Edits to a nanobody against a flagellar protein

Target, a flagellar protein (possibly a single domain of it): MGELANCPNCGALFVKGLRNVCDQCYKEEEAAFEKVYSYIRKKENRRATLSEVAEATGVEERLIMKFVKERRLHTTQFPNLTYDCERCGNPIQEGKICGSCRAELQRDLAREDAAESKKEQQEKDKSPTYFNVDQKFRRH

Starting nanobody, numbered sequentially along the chain: QVQLVESGGGLVQPGGRLRLSCAASGFTGPLDLVQWYRQSPGTERELVAAIWIEDGETDYGDSVKGRFTISRDNAKTTVYLEMNSLKPEDTATYYCSADYNFRQYWGRGTQVTVSS

Predicted starting complex, target first:
């Protein structure tokens, strides 16, 4: 049984459980999913681009990509539900940048963090634990 | 109410083969898309294979292409996963999933262990 919460889309109070939105927002998203799925499931439409699906269904690309991120639509079956990497333009299906751009960024951040890690190692030499853990009665 | 029941899992040596079955019951019409997923402890669930029940079109994950085959029976109520040339990295719990009336249904899974 979930706790009471406010819907992040519309602010309505609802019982939070498996769902993260209220019943009305849930129903609206499910109706959108039905439109998208009805279109893209057809053999002739399985390779439609994100833009083509959005145009054909009237559903915003952002919401279609939400269904992809939630694994309700898999890019193995729908290979062209992708968008461009913000750094290099290569097609991706999650995040903002592709894996190779992410690796380049992490290497760049690792160089910047070299100076920071010396400071953190100084702080890592903080006081040892104060617990005296092995006092027990010895009877029997 | 609708059910998916996997069977055919077990222990097999590397290079061996297994045939998994997913039996669907309680559905009042044909399934749309049936998928096999697998998950090892500490990993995310991955899509293994899929079949569109009406037209028979199939898709496979890269790690299993050429080794696994998904198929369906003539009644379109049972979906099979033939697994050949099994490797230790194929060890996982295998789950059947079906799309029906815009909803995704799941079985409880069957264990496949590939070990000497």
């Amino acid at each position: 049984m979930g706790e009471l919460a406010n819907c992040p889309n519309c602010g309505a109070l609802f019982v939070k459980g498996l769902r993260n939105v209220c019943d009305q927002c849930y129903k609206e998203e499910e109706a959108a999913f039905e439109k998208v799925y009805s279109y893209i499931r057809k053999k002739e439409n399985r390779r439609a681009t994100l833009s083509e699906v959005a145009e054909a269904t009237g559903v915003e690309e952002r919401l279609i990509m939400k269904f992809v991120k939630e694994r309700r639509l898999h890019t193995t079956q729908f290979p062209n539900l992708t968008y461009d990497c913000e750094r290099c333009g290569n097609p991706i299906q999650e995040g903002k940048i592709c894996g190779s751009c992410r690796a380049e960024l992490q290497r760049d951040l690792a160089r910047e963090d070299a100076a920071e890690s010396k400071k953190e190692q100084q702080e890592k030499d903080k006081s040892p634990t104060y617990f005296n853990v092995d006092q027990k009665f010895r009877r029997h | 109410q609708v059910q998916l029941v996997e069977s055919g899992g077990g222990l097999v040596q590397p290079g061996g083969r297994l045939r998994l079955s997913c039996a669907a019951s309680g559905f009042t019409g044909p399934l749309d898309l049936v998928q096999w997923y697998r998950q090892s402890p500490g990993t995310e669930r991955e899509l293994v294979a899929a079949i569109w029940i009406e037209d028979g079109e199939t898709d496979y994950g890269d790690s299993v292409k050429g080794r696994f085959t998904i198929s369906r029976d003539n009644a379109k109520t049972t979906v099979y996963l033939e697994m050949n040339s099994l490797k230790p990295e194929d060890t996982a719990t295998y789950y059947c999933s079906a799309d029906y009336n815009f909803r995704q249904y799941w079985g409880r899974g069957t264990q496949v262990t590939v070990s000497s």

All structures and binding effects described here are computed, and none has been measured.

(1) For the E54Q variant, we expect weaker binding than for the current lead, the starting nanobody. Binder E54, in CDR2, has no stable target contact, and the variant cannot be placed on the target with confidence. The contacts leave the result unexplained, although the lost negative charge may have favored approach to the target's nearby basic residues.

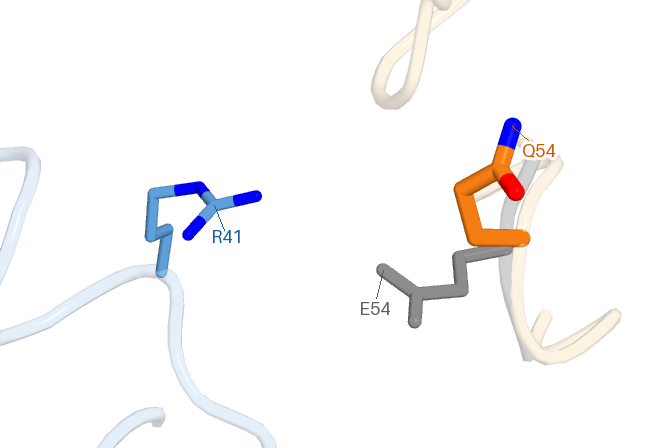
E54Q laid onto the earlier design's pose near target R41, with the old side chain gray, the new one orange and the target's residues blue. The close-ups each come from a single predicted structure, whose polar contacts are dashed; the discussion ignores those that don't recur across predictions.

(2) For D32S + F102Y, predicted affinity falls sharply relative to the current lead. In the lead, CDR1 residue D32 forms a salt bridge with target R41 and both hydrogen-bonds to and packs against target Y37, while CDR3 residue F102 rests on target E34 and Y37. Serine cannot form that salt bridge, and tyrosine adds a hydroxyl to the ring. No reliable pose emerges, and the effects of the two edits cannot be separated.

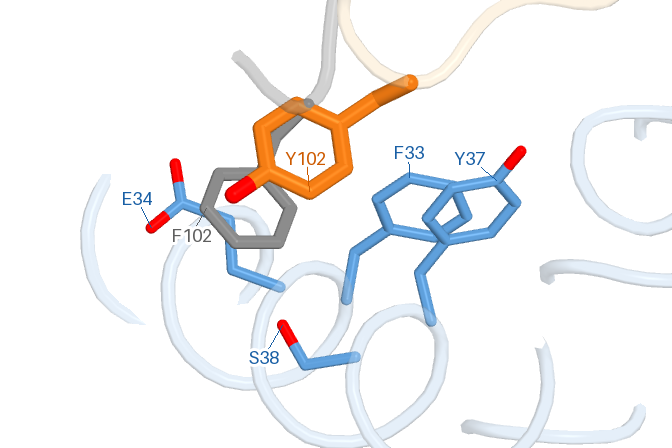
F102Y beside target F33, E34, Y37 and S38.

(3) Modelled binding, given F102R alone, drops steeply. The phenyl ring that lies against target E34 and Y37 gives way to a long, charged side chain, and the binder's placement becomes uncertain. Arginine could in principle pair with E34, but this helical patch appears to prefer a nonpolar partner.

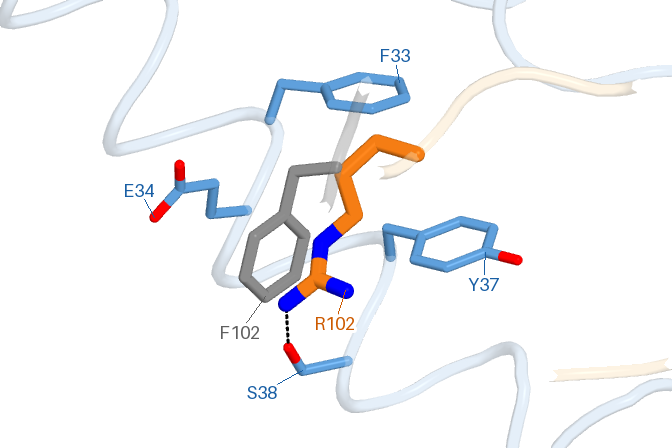
F102R with target F33, E34, Y37 and S38.

(4) Predicted affinity after W52Y + F102L stands far below that of the current lead. Binder W52, in CDR2, spreads its indole across target R41, R46, Q77 and F78, a surface well suited to a broad ring that can lie against arginines and another aromatic. Both edits reduce the surface available for packing, and no dependable pose results. Either or both could be responsible.

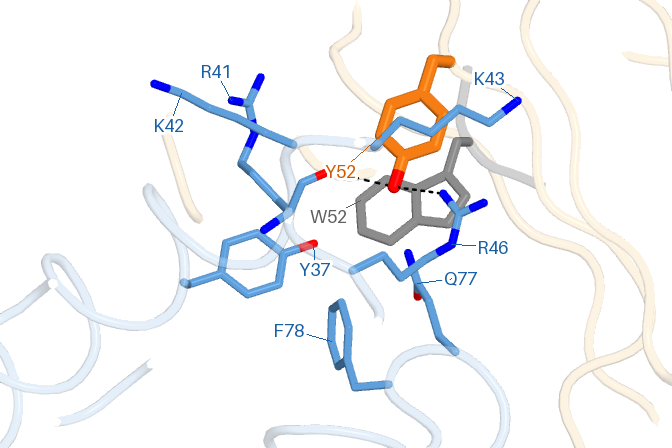
W52Y among target Y37, R41, K42, K43, R46, Q77 and F78.

(5) For the E54R + F102W variant, we expect much weaker binding than for the current lead. The first edit reverses a charge at a position with no lasting target contact, and the second enlarges the ring that meets target E34 and Y37. The complex is not confidently modelled. Repulsion from the target's basic residues and crowding at its helix are both plausible.

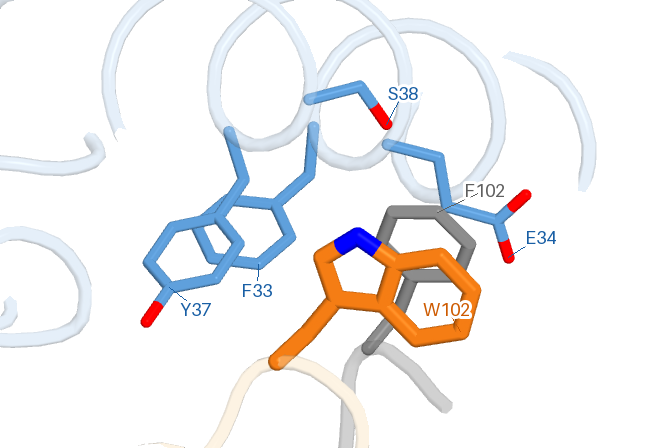
F102W next to target F33, E34, Y37 and S38.

(6) For W52Y + D55M, computed affinity falls far below the current lead's. Both CDR2 residues engage target R46 in the lead, W52 by packing and D55 through a salt bridge. The variant shrinks the ring and replaces the carboxylate with a neutral side chain, and its pose is unresolved. Weakening both ways of holding R46 may account for the loss.

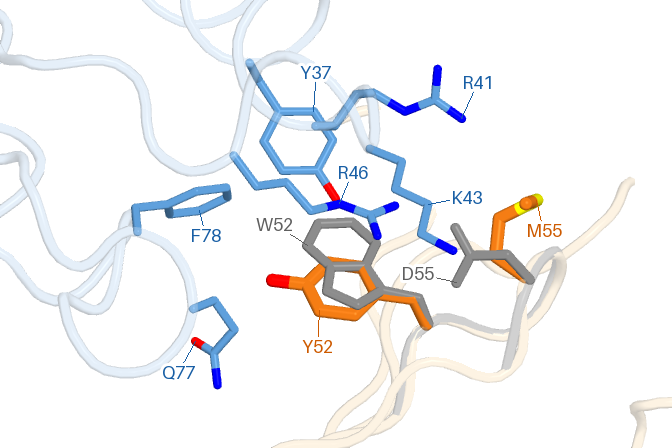
W52Y + D55M laid onto the earlier design's pose, with target Y37, R41, K43, R46, Q77 and F78.

(7) Predicted binding, given W52D + D55W, drops markedly. This exchange preserves the loop's composition but moves the acid to the site that packs on target R41, R46, Q77 and F78, and the indole to the site that pairs with R46. No convincing pose is found, suggesting that the placement of these groups matters as well as their presence.

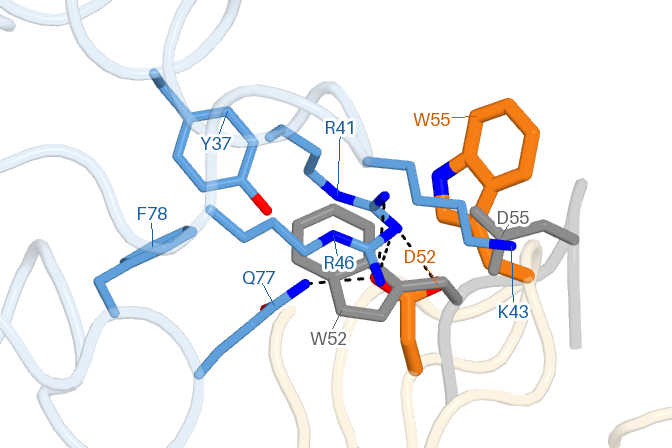
W52D + D55W near target Y37, R41, K43, R46, Q77 and F78.

(8) Modelled affinity after D32L stands far below that of the current lead. Leucine resembles aspartate in shape, but its side chain can neither pair with target R41 nor hydrogen-bond to target Y37. The variant has no well-defined pose. Because the edit is made alone, it points to the importance of the carboxylate at binder position 32.

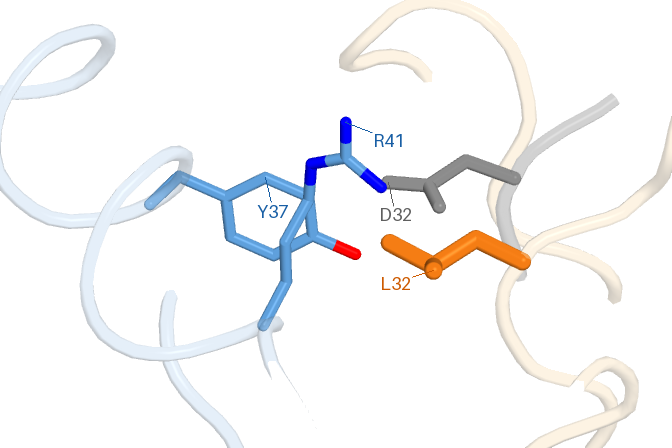
D32L beside target Y37 and R41.

(9) For the T58I variant, we expect stronger binding than for the current lead. Neither threonine nor isoleucine at this CDR2 position keeps a target contact, so any effect is presumably indirect. Binder L33 gains packing on target H74, and binder F102 on target F33. Meanwhile, binder Q35 loses its hydrogen bond to target Q77, and the binder's framework Y37 loses both its bond to and its packing on H74. The nanobody may be seated a little differently, favoring packing by its loops. T58I is carried forward as the current lead.

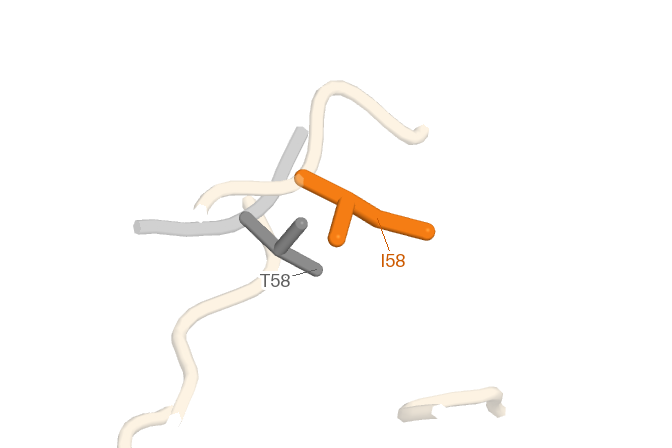
T58I, with no target residue close enough to be drawn.

(10) For L31P + D59T, predicted affinity rises relative to the current lead. In that lead, binder D59 only grazes target Q77, whereas T59 hydrogen-bonds to it. Binder W52 also gains packing on Q77, while D32 loses its hydrogen bond to target Y37. Position 31 has no persistent target contact before or after, though proline may stiffen CDR1. Neither edit can be credited alone, and both join T58I in the current lead.

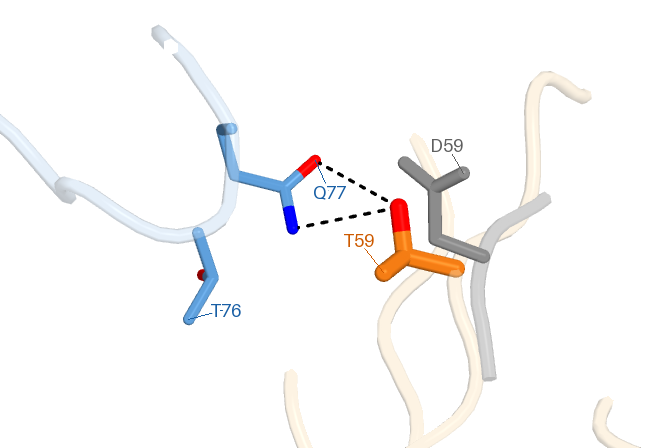
D59T with target T76 and Q77.

(11) Computed binding, given W52Y alone, drops. In the current lead, binder W52 packs on target R41, R46, Q77 and F78 and hydrogen-bonds to Q77, but tyrosine retains only the packing on R46. Binder L33 also loses touch with Q77, and D55 with target K43. The smaller ring seems unable to span the site, so aromatic character alone appears insufficient.

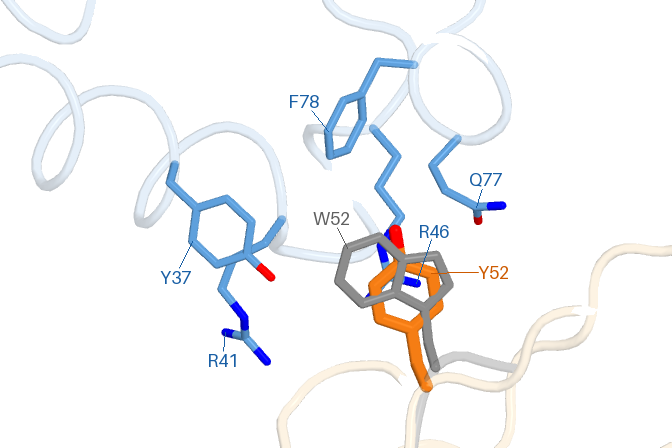
W52Y among target Y37, R41, R46, Q77 and F78.

(12) Predicted affinity after L33I stands below that of the current lead. Binder L33, in CDR1, packs on target H74 and Q77, whereas isoleucine reaches only Q77. The hydrogen bonds from binder W52 and T59 to Q77 disappear, as does that from binder D99 to target Y37, although D32 regains its bond to Y37. Branching closer to the backbone probably fits this target loop less well.

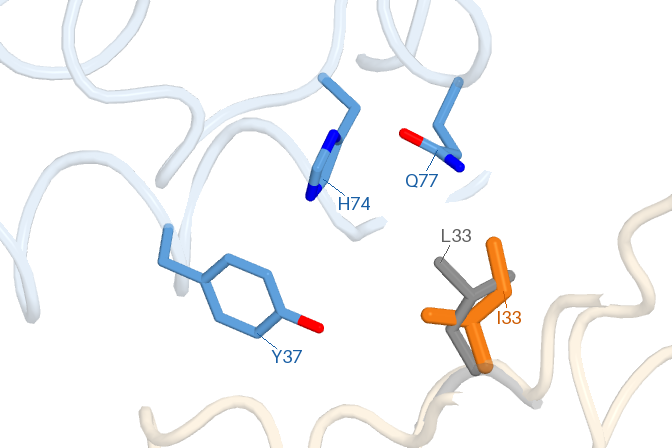
L33I beside target Y37, H74 and Q77.

(13) For the D32E + T59V variant, we expect far weaker binding than for the current lead. Binder E32 keeps the charge but merely packs on target R41, losing the salt bridge and the contact with target Y37. Binder V59 lacks threonine's hydroxyl and only brushes target T76 and Q77. The binder's Y37 recovers its hydrogen bond to target H74, but L33 leaves H74, W52 loses its bond to Q77, and D55 comes off target K43. Each conservative edit removes a polar interaction, and their shares of the loss are unknown.

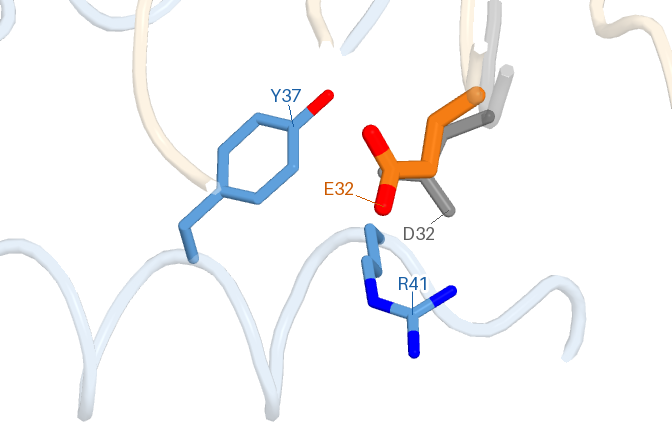
D32E with target Y37 and R41.

(14) For F102P, modelled affinity stays about level with the current lead's. Binder F102 packs on target F33, E34 and Y37, while proline keeps F33 and adds a backbone hydrogen bond to target R72. Elsewhere, binder Q35 bonds to target H74, W52 packs on target Y37, and E57 forms a salt bridge with target R47. These gains may offset the lost ring contacts. The edit is not carried forward.

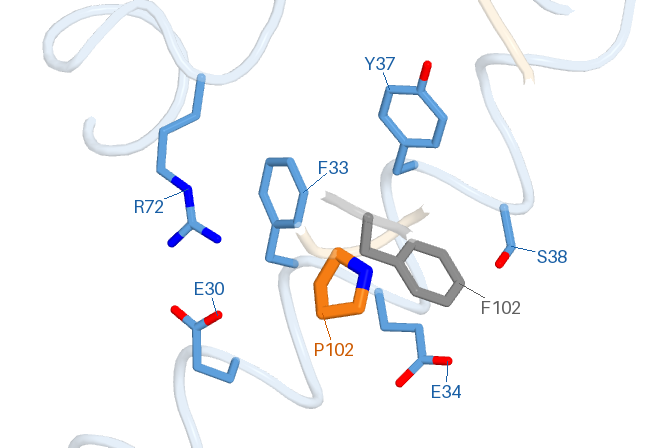
F102P near target E30, F33, E34, Y37, S38 and R72.

(15) Predicted binding, given F102N, drops. Where the binder's phenylalanine packs on target F33, E34 and Y37, asparagine makes only glancing contact with them. A small polar amide probably covers this largely aromatic patch poorly, and it brings none of the compensating contacts seen with proline.

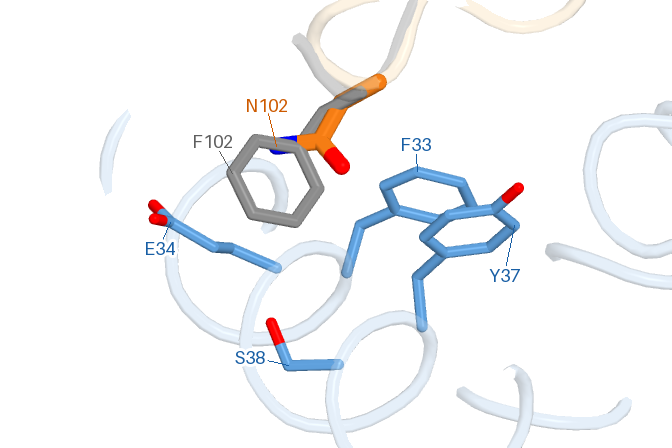
F102N beside target F33, E34, Y37 and S38.

(16) Computed affinity after L33Q stands below that of the current lead. Like isoleucine, glutamine keeps the packing on target Q77 but misses H74. New hydrogen bonds join binder D32 to target Y37, binder Y37 to target H74, and binder T59 to the backbone of target T76. However, W52 loses packing on Q77, D55 loses packing on target K43, and D99 loses its bond to target Y37. The added bonds apparently do not replace leucine's fit.

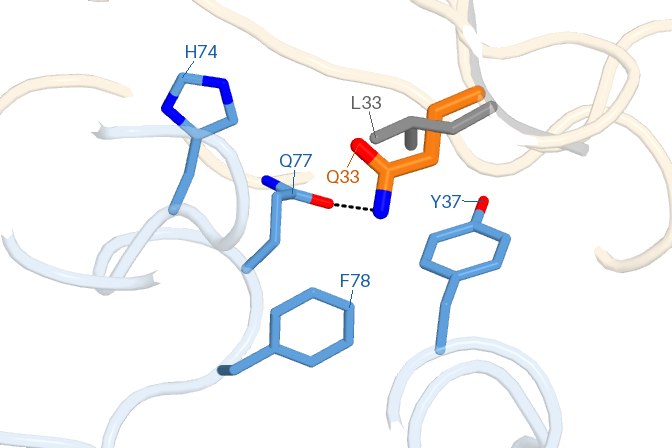
L33Q with target Y37, H74, Q77 and F78.

The best design overall is variant 10, carrying L31P + T58I + D59T. It is predicted to bind much better than the starting nanobody, with moderate confidence in the modelled interface.

Final sequence: QVQLVESGGGLVQPGGRLRLSCAASGFTGPPDLVQWYRQSPGTERELVAAIWIEDGEITYGDSVKGRFTISRDNAKTTVYLEMNSLKPEDTATYYCSADYNFRQYWGRGTQVTVSS

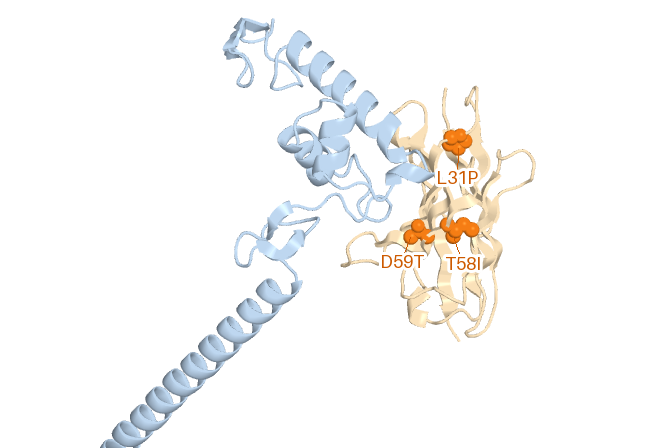
The whole final complex, with the target pale blue, the binder pale orange and the side chains that differ from the start as orange spheres.

Against this target, the predictions favor a broad aromatic side chain supported by acids. Binder W52 covers target R41, R46, Q77 and F78. The short carboxylate of D32 pairs with target R41, while D55 and E57 pair with target R46, and E54 is best kept despite lacking a stable contact.

Along the target's H74 to Q77 loop, the models favor leucine at binder position 33 and, less certainly, a hydroxyl at 59 to bond with Q77. Binder L47 packs on target T76, and D99 bonds to target Y37 and H74, though neither was varied. The target's helical patch of F33, E34 and Y37 suits phenylalanine at binder position 102, with proline a comparable alternative. I58 is favored without a stable contact of its own, while P31 is supported only together with T59.

The predictions argue against shrinking W52, removing the charge of D32 or E54, replacing L33 with isoleucine or glutamine, and placing arginine or asparagine at binder position 102. Even close chemical substitutes can fit these sites poorly.